Engineer: The target is a GATA-type domain-containing protein from Bacteroidia, possibly just one domain of it: MRYKDDPRQIVVRYPSCCAKCQTRLPKGTVAYYWPRTQTLLCDGCGEPEYRSFLSAAADEDVYAGNGNPY

The starting design is a minibinder of 92 residues: SNDEELAEKKLEFILRFNRSQAKIFRKDPKLREENKEFLKKISNEEFAEILLDFIPDPEAEGAMKEFIRENPELISEEKGEKILSAIREKLQ

In silico complex, binder last:
């Protein structure tokens, strides 16, 4: 089960457009969705922001002692 | 027709959970119509999969129940239960 506001990588299931650069996202295209803002971004616009989310989540786990192997 | 009306209702429901696309579709009626025609052709299971991409997991069953309740003339009780079962299984 995913957390409510976490961004997610999806494979587009209906003809869409990137909210930032307006590029078409045909069915089968990898994209990124932010539930908090209900925003869909293409790979180029969304992947860097998604990667930053993953880094912040990993840092939070280390800070709390959950993900620190050392 | 029922097919046209159901596709319109499906599109309206999807756009509740994807504000960025709602904004784009308001400015591009051809793209909106393309999506409505697409939604005429998909199964109820495919529709549920689309919604699961955009609806937070804790809210997905409730949102689908609302859609079914809003459209009793378009979605039979039997079909509604099949969709809900599929959503529950995917969330396990």
């Amino acid at each position: 089960m995913r957390y409510k506001d976490d961004p997610r990588q999806i494979v587009v299931r209906y003809p869409s457009c990137c909210a930032k650069c307006q590029t078409r996202l045909p069915k089968g295209t990898v994209a990124y969705y932010w539930p908090r803002t209900q925003t869909l971004l293409c790979d180029g616009c969304g992947e860097p922001e998604y990667r930053s989310f993953l880094s912040a989540a990993a840092d939070e786990d280390v800070y709390a002692g959950n993900g620190n192997p050392y | 027709s029922n097919d046209e009306e159901l596709a319109e209702k499906k599109l309206e429901f999807i756009l509740r959970f994807n504000r960025s696309q709602a904004k784009i579709f308001r400015k591009d009626p051809k793209l909106r119509e393309e999506n409505k025609e697409f939604l005429k052709k998909i199964s109820n299971e495919e529709f549920a999969e689309i919604l699961l991409d955009f609806i937070p997991d804790p809210e997905a069953e409730g949102a689908m129940k609302e859609f079914i309740r809003e459209n009793p003339e378009l979605i039979s009780e039997e079909k509604g239960e099949k969709i809900l079962s599929a959503i529950r299984e995917k969330l396990q």

Where does it sit?

Analyst: Its helices cover several target strands and the loop carrying R13, Y14 and P15. Hydrophobic binder side chains gather around that loop, binder helix 2 pairs with the backbone of target Q38, and acidic binder residues meet target K4, R13 and R24. Every structure here, and every gain, loss or lack of change in binding, is a computational estimate rather than a measurement.

Engineer: The first round is R19L. Binder R19, in helix 2, rests against target Q38 and hydrogen-bonds to it through its backbone. What happens?

Analyst: Computed binding stays about level, so the starting design remains the current lead. L19 keeps the packing and the backbone pairing with target Q38, which suggests that neither needs an arginine.

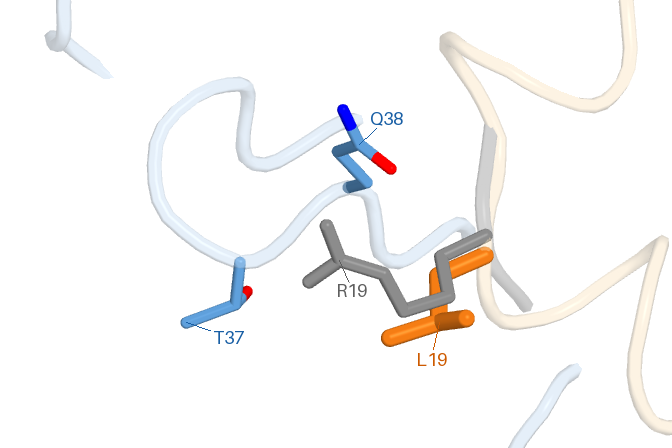
R19L beside target T37 and Q38, with the old side chain gray, the new one orange and target residues blue. Only one of the repeated predictions is pictured each time, with dashes for its possible hydrogen bonds; a bond that most other predictions lack is treated as absent in the text.

Engineer: What about F38Y? That helix 3 ring lies against target R13, Y14, P15 and K27.

Analyst: Predicted binding hardly moves, and F38 stays. The tyrosine touches only target Y14 and P15, so the other contacts may be dispensable.

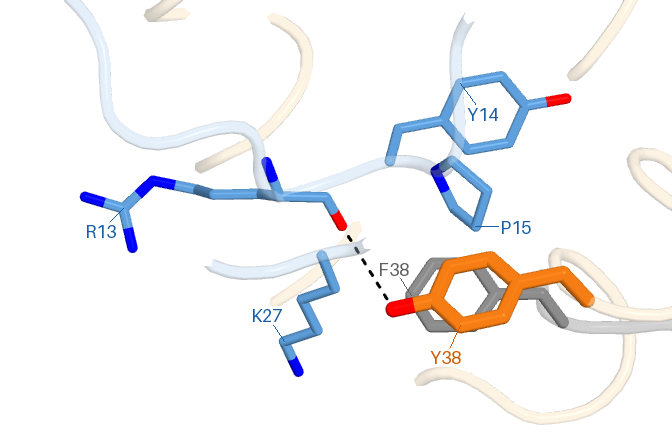
F38Y with target R13, Y14, P15 and K27.

Engineer: And F17S, in helix 1, where the binder backbone hydrogen-bonds to target Y33?

Analyst: That replacement is predicted to impair binding and is dropped. Serine makes the same backbone bond, so the contacts at this position don't explain the decline.

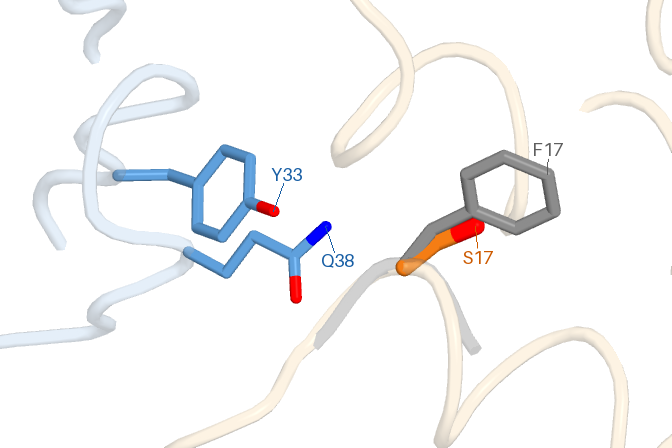
F17S near target Y33 and Q38.

Engineer: Next door, binder R16 bonds through its backbone to target Q38. How does R16I fare?

Analyst: Computed binding is essentially unchanged, and the current lead stands. Isoleucine preserves the bond, presumably because the side chain takes no part in it.

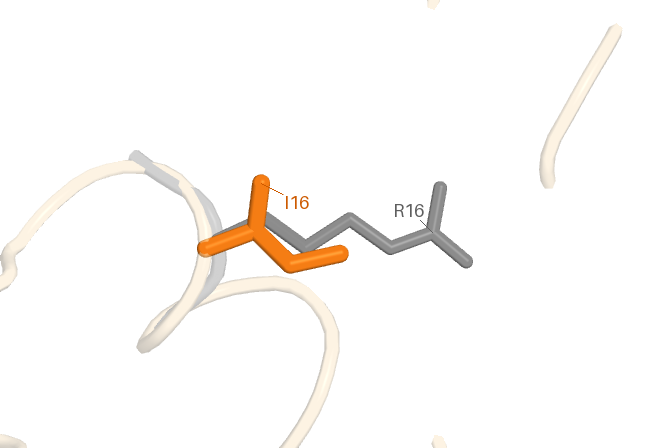
The binder replacement R16I.

Engineer: Now Q21G/D53G/F54Y. Binder Q21 touches target S16 and L40 and bonds to the C17 backbone. In helix 4, D53 touches target I10 and forms a salt bridge with R13, while F54 meets target I10, Y14 and Y33.

Analyst: Computed binding goes down sharply, and the set is discarded. No reliable pose emerges to show new contacts. The glycines remove interacting side chains and may loosen their helices, but the three effects can't be separated.

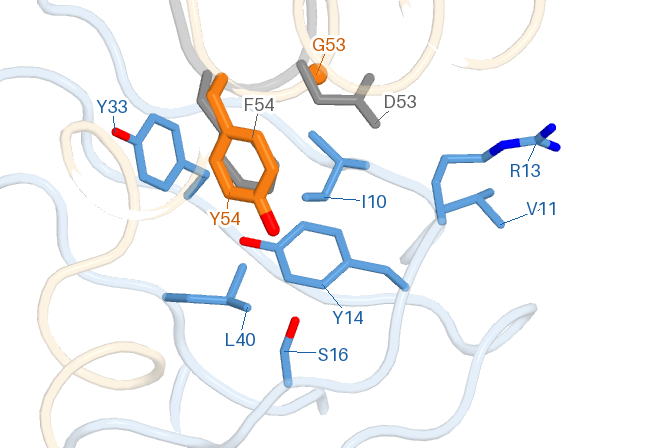
F54Y and D53G among target residues including I10, R13, Y14 and Y33.

Engineer: R19H/Q21W/F54I revisits the binder residues facing target Q38, the S16 and C17 stretch, and the patch of I10, Y14 and Y33. What follows?

Analyst: The combination is predicted to impair binding and isn't kept. The binder's placement is uncertain. Tryptophan might fit poorly where glutamine bonded to the target backbone, though either other replacement could contribute.

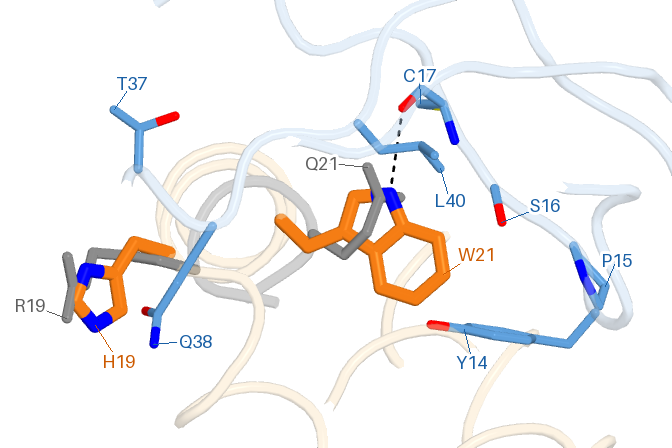
Q21W and R19H near target S16, C17, Q38 and L40.

Engineer: How about F25L/F38L/D57G? Binder F25 touches target Y14, F38 covers the target loop and K27, and D57 touches target M1.

Analyst: There is little predicted difference, so the current lead holds. L38 reaches only target Y14, while L25 and G57 make no lasting contact. Binder D28 now pairs with target R24, and binder L31 leans on target P15, which may compensate.

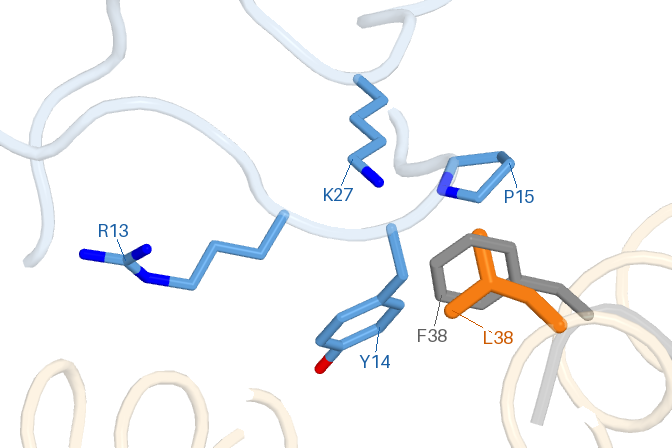
F38L with target R13, Y14, P15 and K27.

Engineer: Next is I24V/D53I/E59L. Binder I24 sits against target C17, while D53 and E59 form salt bridges with target R13 and K4, respectively.

Analyst: It is predicted to impair binding severely and is set aside. The model offers no dependable arrangement. Hydrocarbon side chains cannot make those salt bridges, so lost charge pairing is a plausible cause.

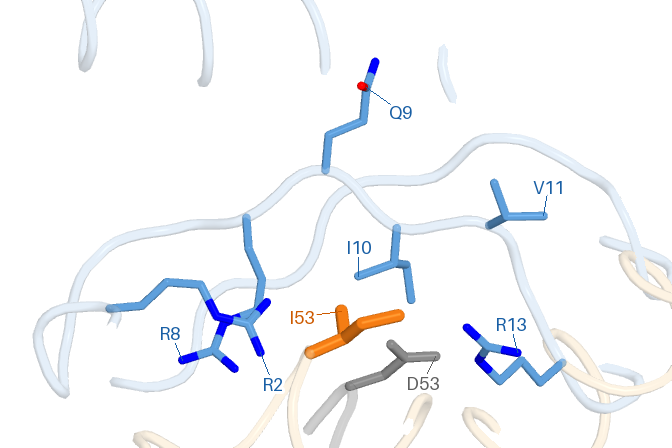
D53I, laid onto the earlier design's pose, near target R8, I10, V11 and R13.

Engineer: And E34R/N35R/I50L? Binder E34 pairs with target R24, N35 touches target P15 and bonds to its backbone, and I50 lies against target R13 and Y14.

Analyst: Computed binding goes far down, so none is carried forward. The new contacts can't be trusted, but two added arginines, one replacing the acidic partner of target R24, could well be repelled by that positive charge.

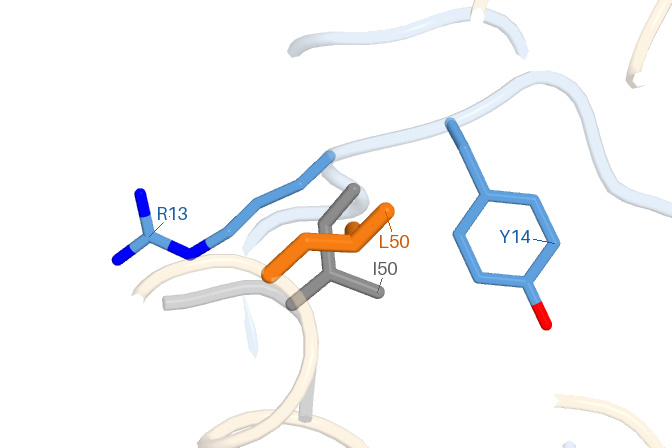
I50L, superimposed on the earlier design's pose, with target R13 and Y14.

Engineer: What does F17N/P56L/D57E do? Binder F17 has its backbone bond to target Y33, loop residue P56 touches target K4, and D57 touches target M1.

Analyst: Predicted binding is much the same, leaving the current lead in place. N17 retains the bond, L56 reaches target K4 and R8, and E57 has no stable partner. In this combination, at least, position 17 can do without a ring.

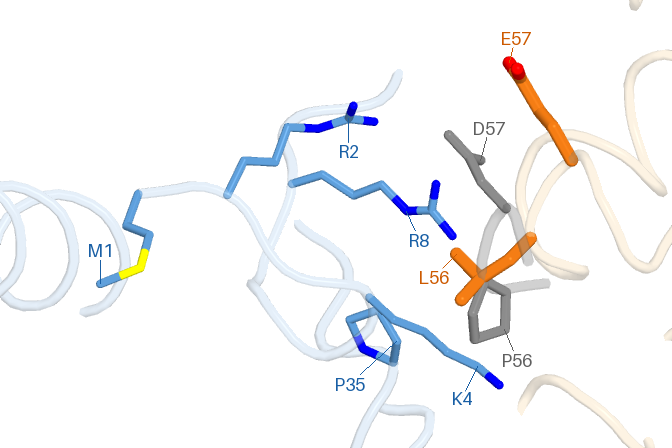
P56L and D57E near target M1, K4 and R8.

Engineer: Then F17Y alone, at that same backbone contact with target Y33?

Analyst: It is computed to be neutral, and F17 stays. The bond persists, and the added hydroxyl apparently finds nothing to engage.

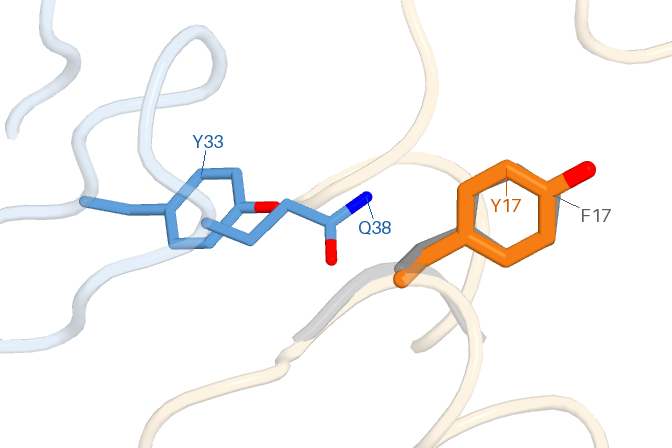
F17Y near target Y33 and Q38.

Engineer: What about N35H, in helix 3? The asparagine rests on target P15 and hydrogen-bonds to its backbone.

Analyst: Computed binding goes up, and this becomes the current lead. H35 keeps both interactions and adds packing against target Y14, plus a bond to it from the binder backbone. The imidazole probably suits this loop because it offers a flat surface while still hydrogen-bonding. Elsewhere, binder S20, L39 and D53 gain contacts with target A19, Y14 and the R13 backbone, respectively, while binder R19 and F38 lose some.

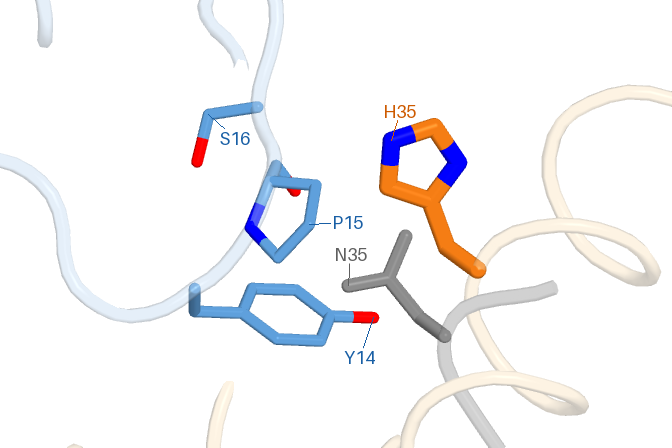
N35H beside target Y14, P15 and S16.

Engineer: On that background comes R19L/I24T/E59Y. These binder residues contact target Q38, C17 and K4, respectively.

Analyst: The set is predicted to impair binding greatly and is dropped, with no convincing pose to inspect. R19L alone was neutral earlier, so suspicion falls on the more polar residue at 24 or the lost salt bridge at 59.

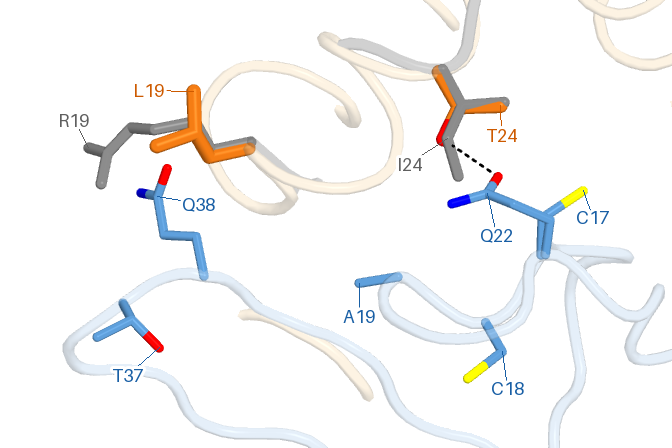
R19L and I24T near target C17, A19, Q22 and Q38.

Engineer: How does R19S/H35N/D57Y compare? Binder R19 pairs with target Q38, H35 engages target Y14 and P15, and D57 has no persistent contact in the current lead.

Analyst: Computed binding goes down, so the current lead stays. S19 adds hydrogen bonds to target Q38, and Y57 only grazes target R8. N35 still touches the loop, but its bond to the target P15 backbone is missing, as is binder D53's to the target R13 backbone. Undoing the histidine likely contributes, given its earlier effect alone.

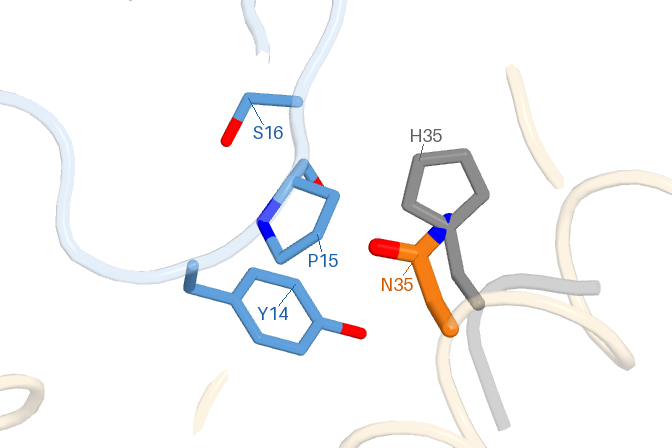
H35N beside target Y14, P15 and S16.

Engineer: And R19S/K36F/E59V? Binder R19 meets target Q38, K36 has no regular partner, and E59 forms the salt bridge with target K4.

Analyst: Computed binding goes down steeply, and all three are discarded. S19 holds on to target Q38, while neither F36 nor V59 settles against the target. Binder D53 also loses bonds to target R8 and the R13 backbone. Losing E59's charge is a reasonable suspect, though no round isolates it.

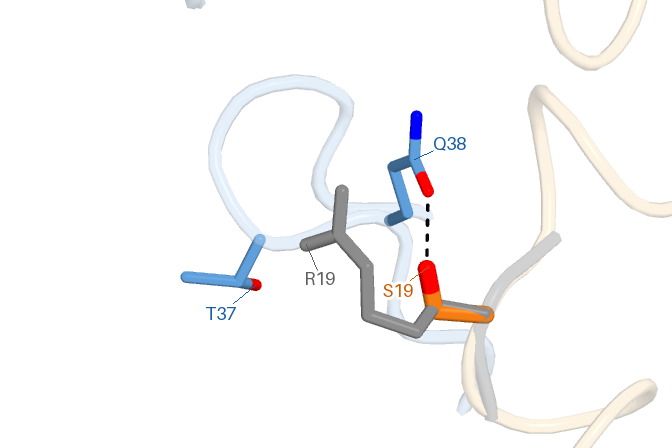
R19S beside target T37 and Q38.

Engineer: Q21N shortens a helix 2 side chain that now touches target S16 and C17 and bonds to the C17 backbone. What is the effect?

Analyst: It is predicted to impair binding, so Q21 remains. Asparagine keeps both interactions with target C17 but no longer touches S16. Glutamine's extra methylene seems to provide the reach to cover both.

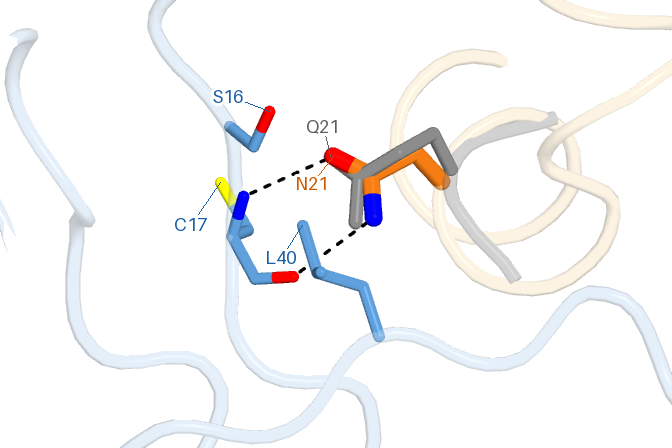
Q21N with target S16, C17 and L40.

Engineer: Next, F38D/L39D/P56I. Binder F38 lies on target Y14 and P15, L39 on target Y14, and P56 on target K4.

Analyst: Here computed binding goes down, and the set isn't kept. D38 loses touch with the target, D39 both touches and hydrogen-bonds to target Y14, and I56 still meets target K4. The new bond probably cannot repay the cost of exchanging hydrophobic cover for charges that prefer water.

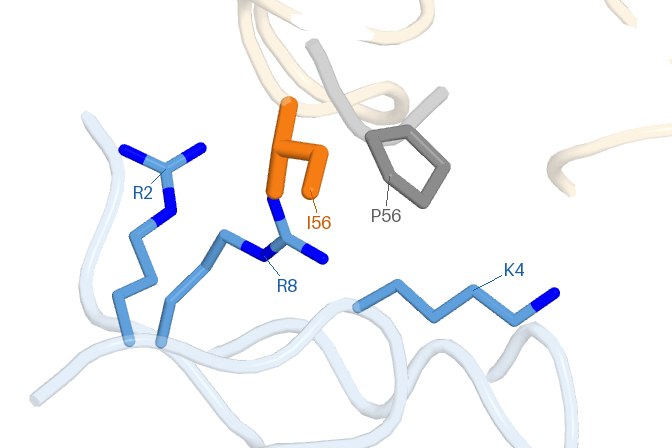
P56I near target R2, K4 and R8.

Engineer: What about I14Y/R19N/F54V? Binder I14, in helix 1, touches target Y14, R19 pairs with target Q38, and F54 now touches only target Y33.

Analyst: Together they are predicted to improve binding greatly, making this the current lead. Binder Y14 lies against target Y14, N19 keeps the pairing and regains a backbone bond to target Q38, and V54 still meets target Y33. Contact between the two tyrosine rings or an easier fit for valine might help, but the partners barely change, and no single replacement can take the credit.

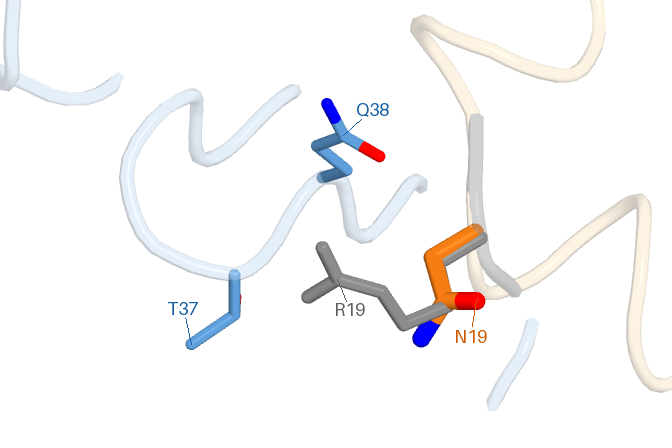
R19N beside target T37 and Q38.

Engineer: Which design is best overall?

Analyst: The one carrying I14Y/R19N/N35H/F54V, which has a confidently modelled interface and far better predicted binding than the start: SNDEELAEKKLEFYLRFNNSQAKIFRKDPKLREEHKEFLKKISNEEFAEILLDVIPDPEAEGAMKEFIRENPELISEEKGEKILSAIREKLQ

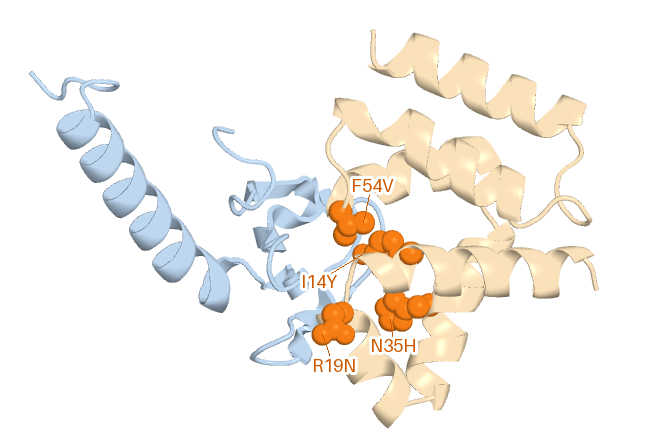
The final complex, with the target pale blue, the binder pale orange and side chains that differ from the start as orange spheres.

Engineer: So what does this target want from a binder?

Analyst: The predictions favor surrounding target Y14 and P15 with rings and hydrophobic side chains, here binder Y14, H35, F38, L39 and I50. Histidine at 35, which both packs and hydrogen-bonds, has the clearest individual support. Binder Y14, N19 and V54 are favored as a group.

Along the target strands, the predictions favor backbone pairing from binder positions 19 and 20 to target Q38, with some freedom of side chain at 16 and 19, and glutamine's reach at 21. They also lean toward keeping binder I24 against target C17, and acidic binder E34, D53 and E59 opposite target R24, R13 and K4, although that evidence comes from combined replacements.

On the binder, they argue against serine at 17 and asparagine at 21 and, more tentatively, against glycines at 21 and 53, arginines at 34 and 35, and aspartates at 38 and 39.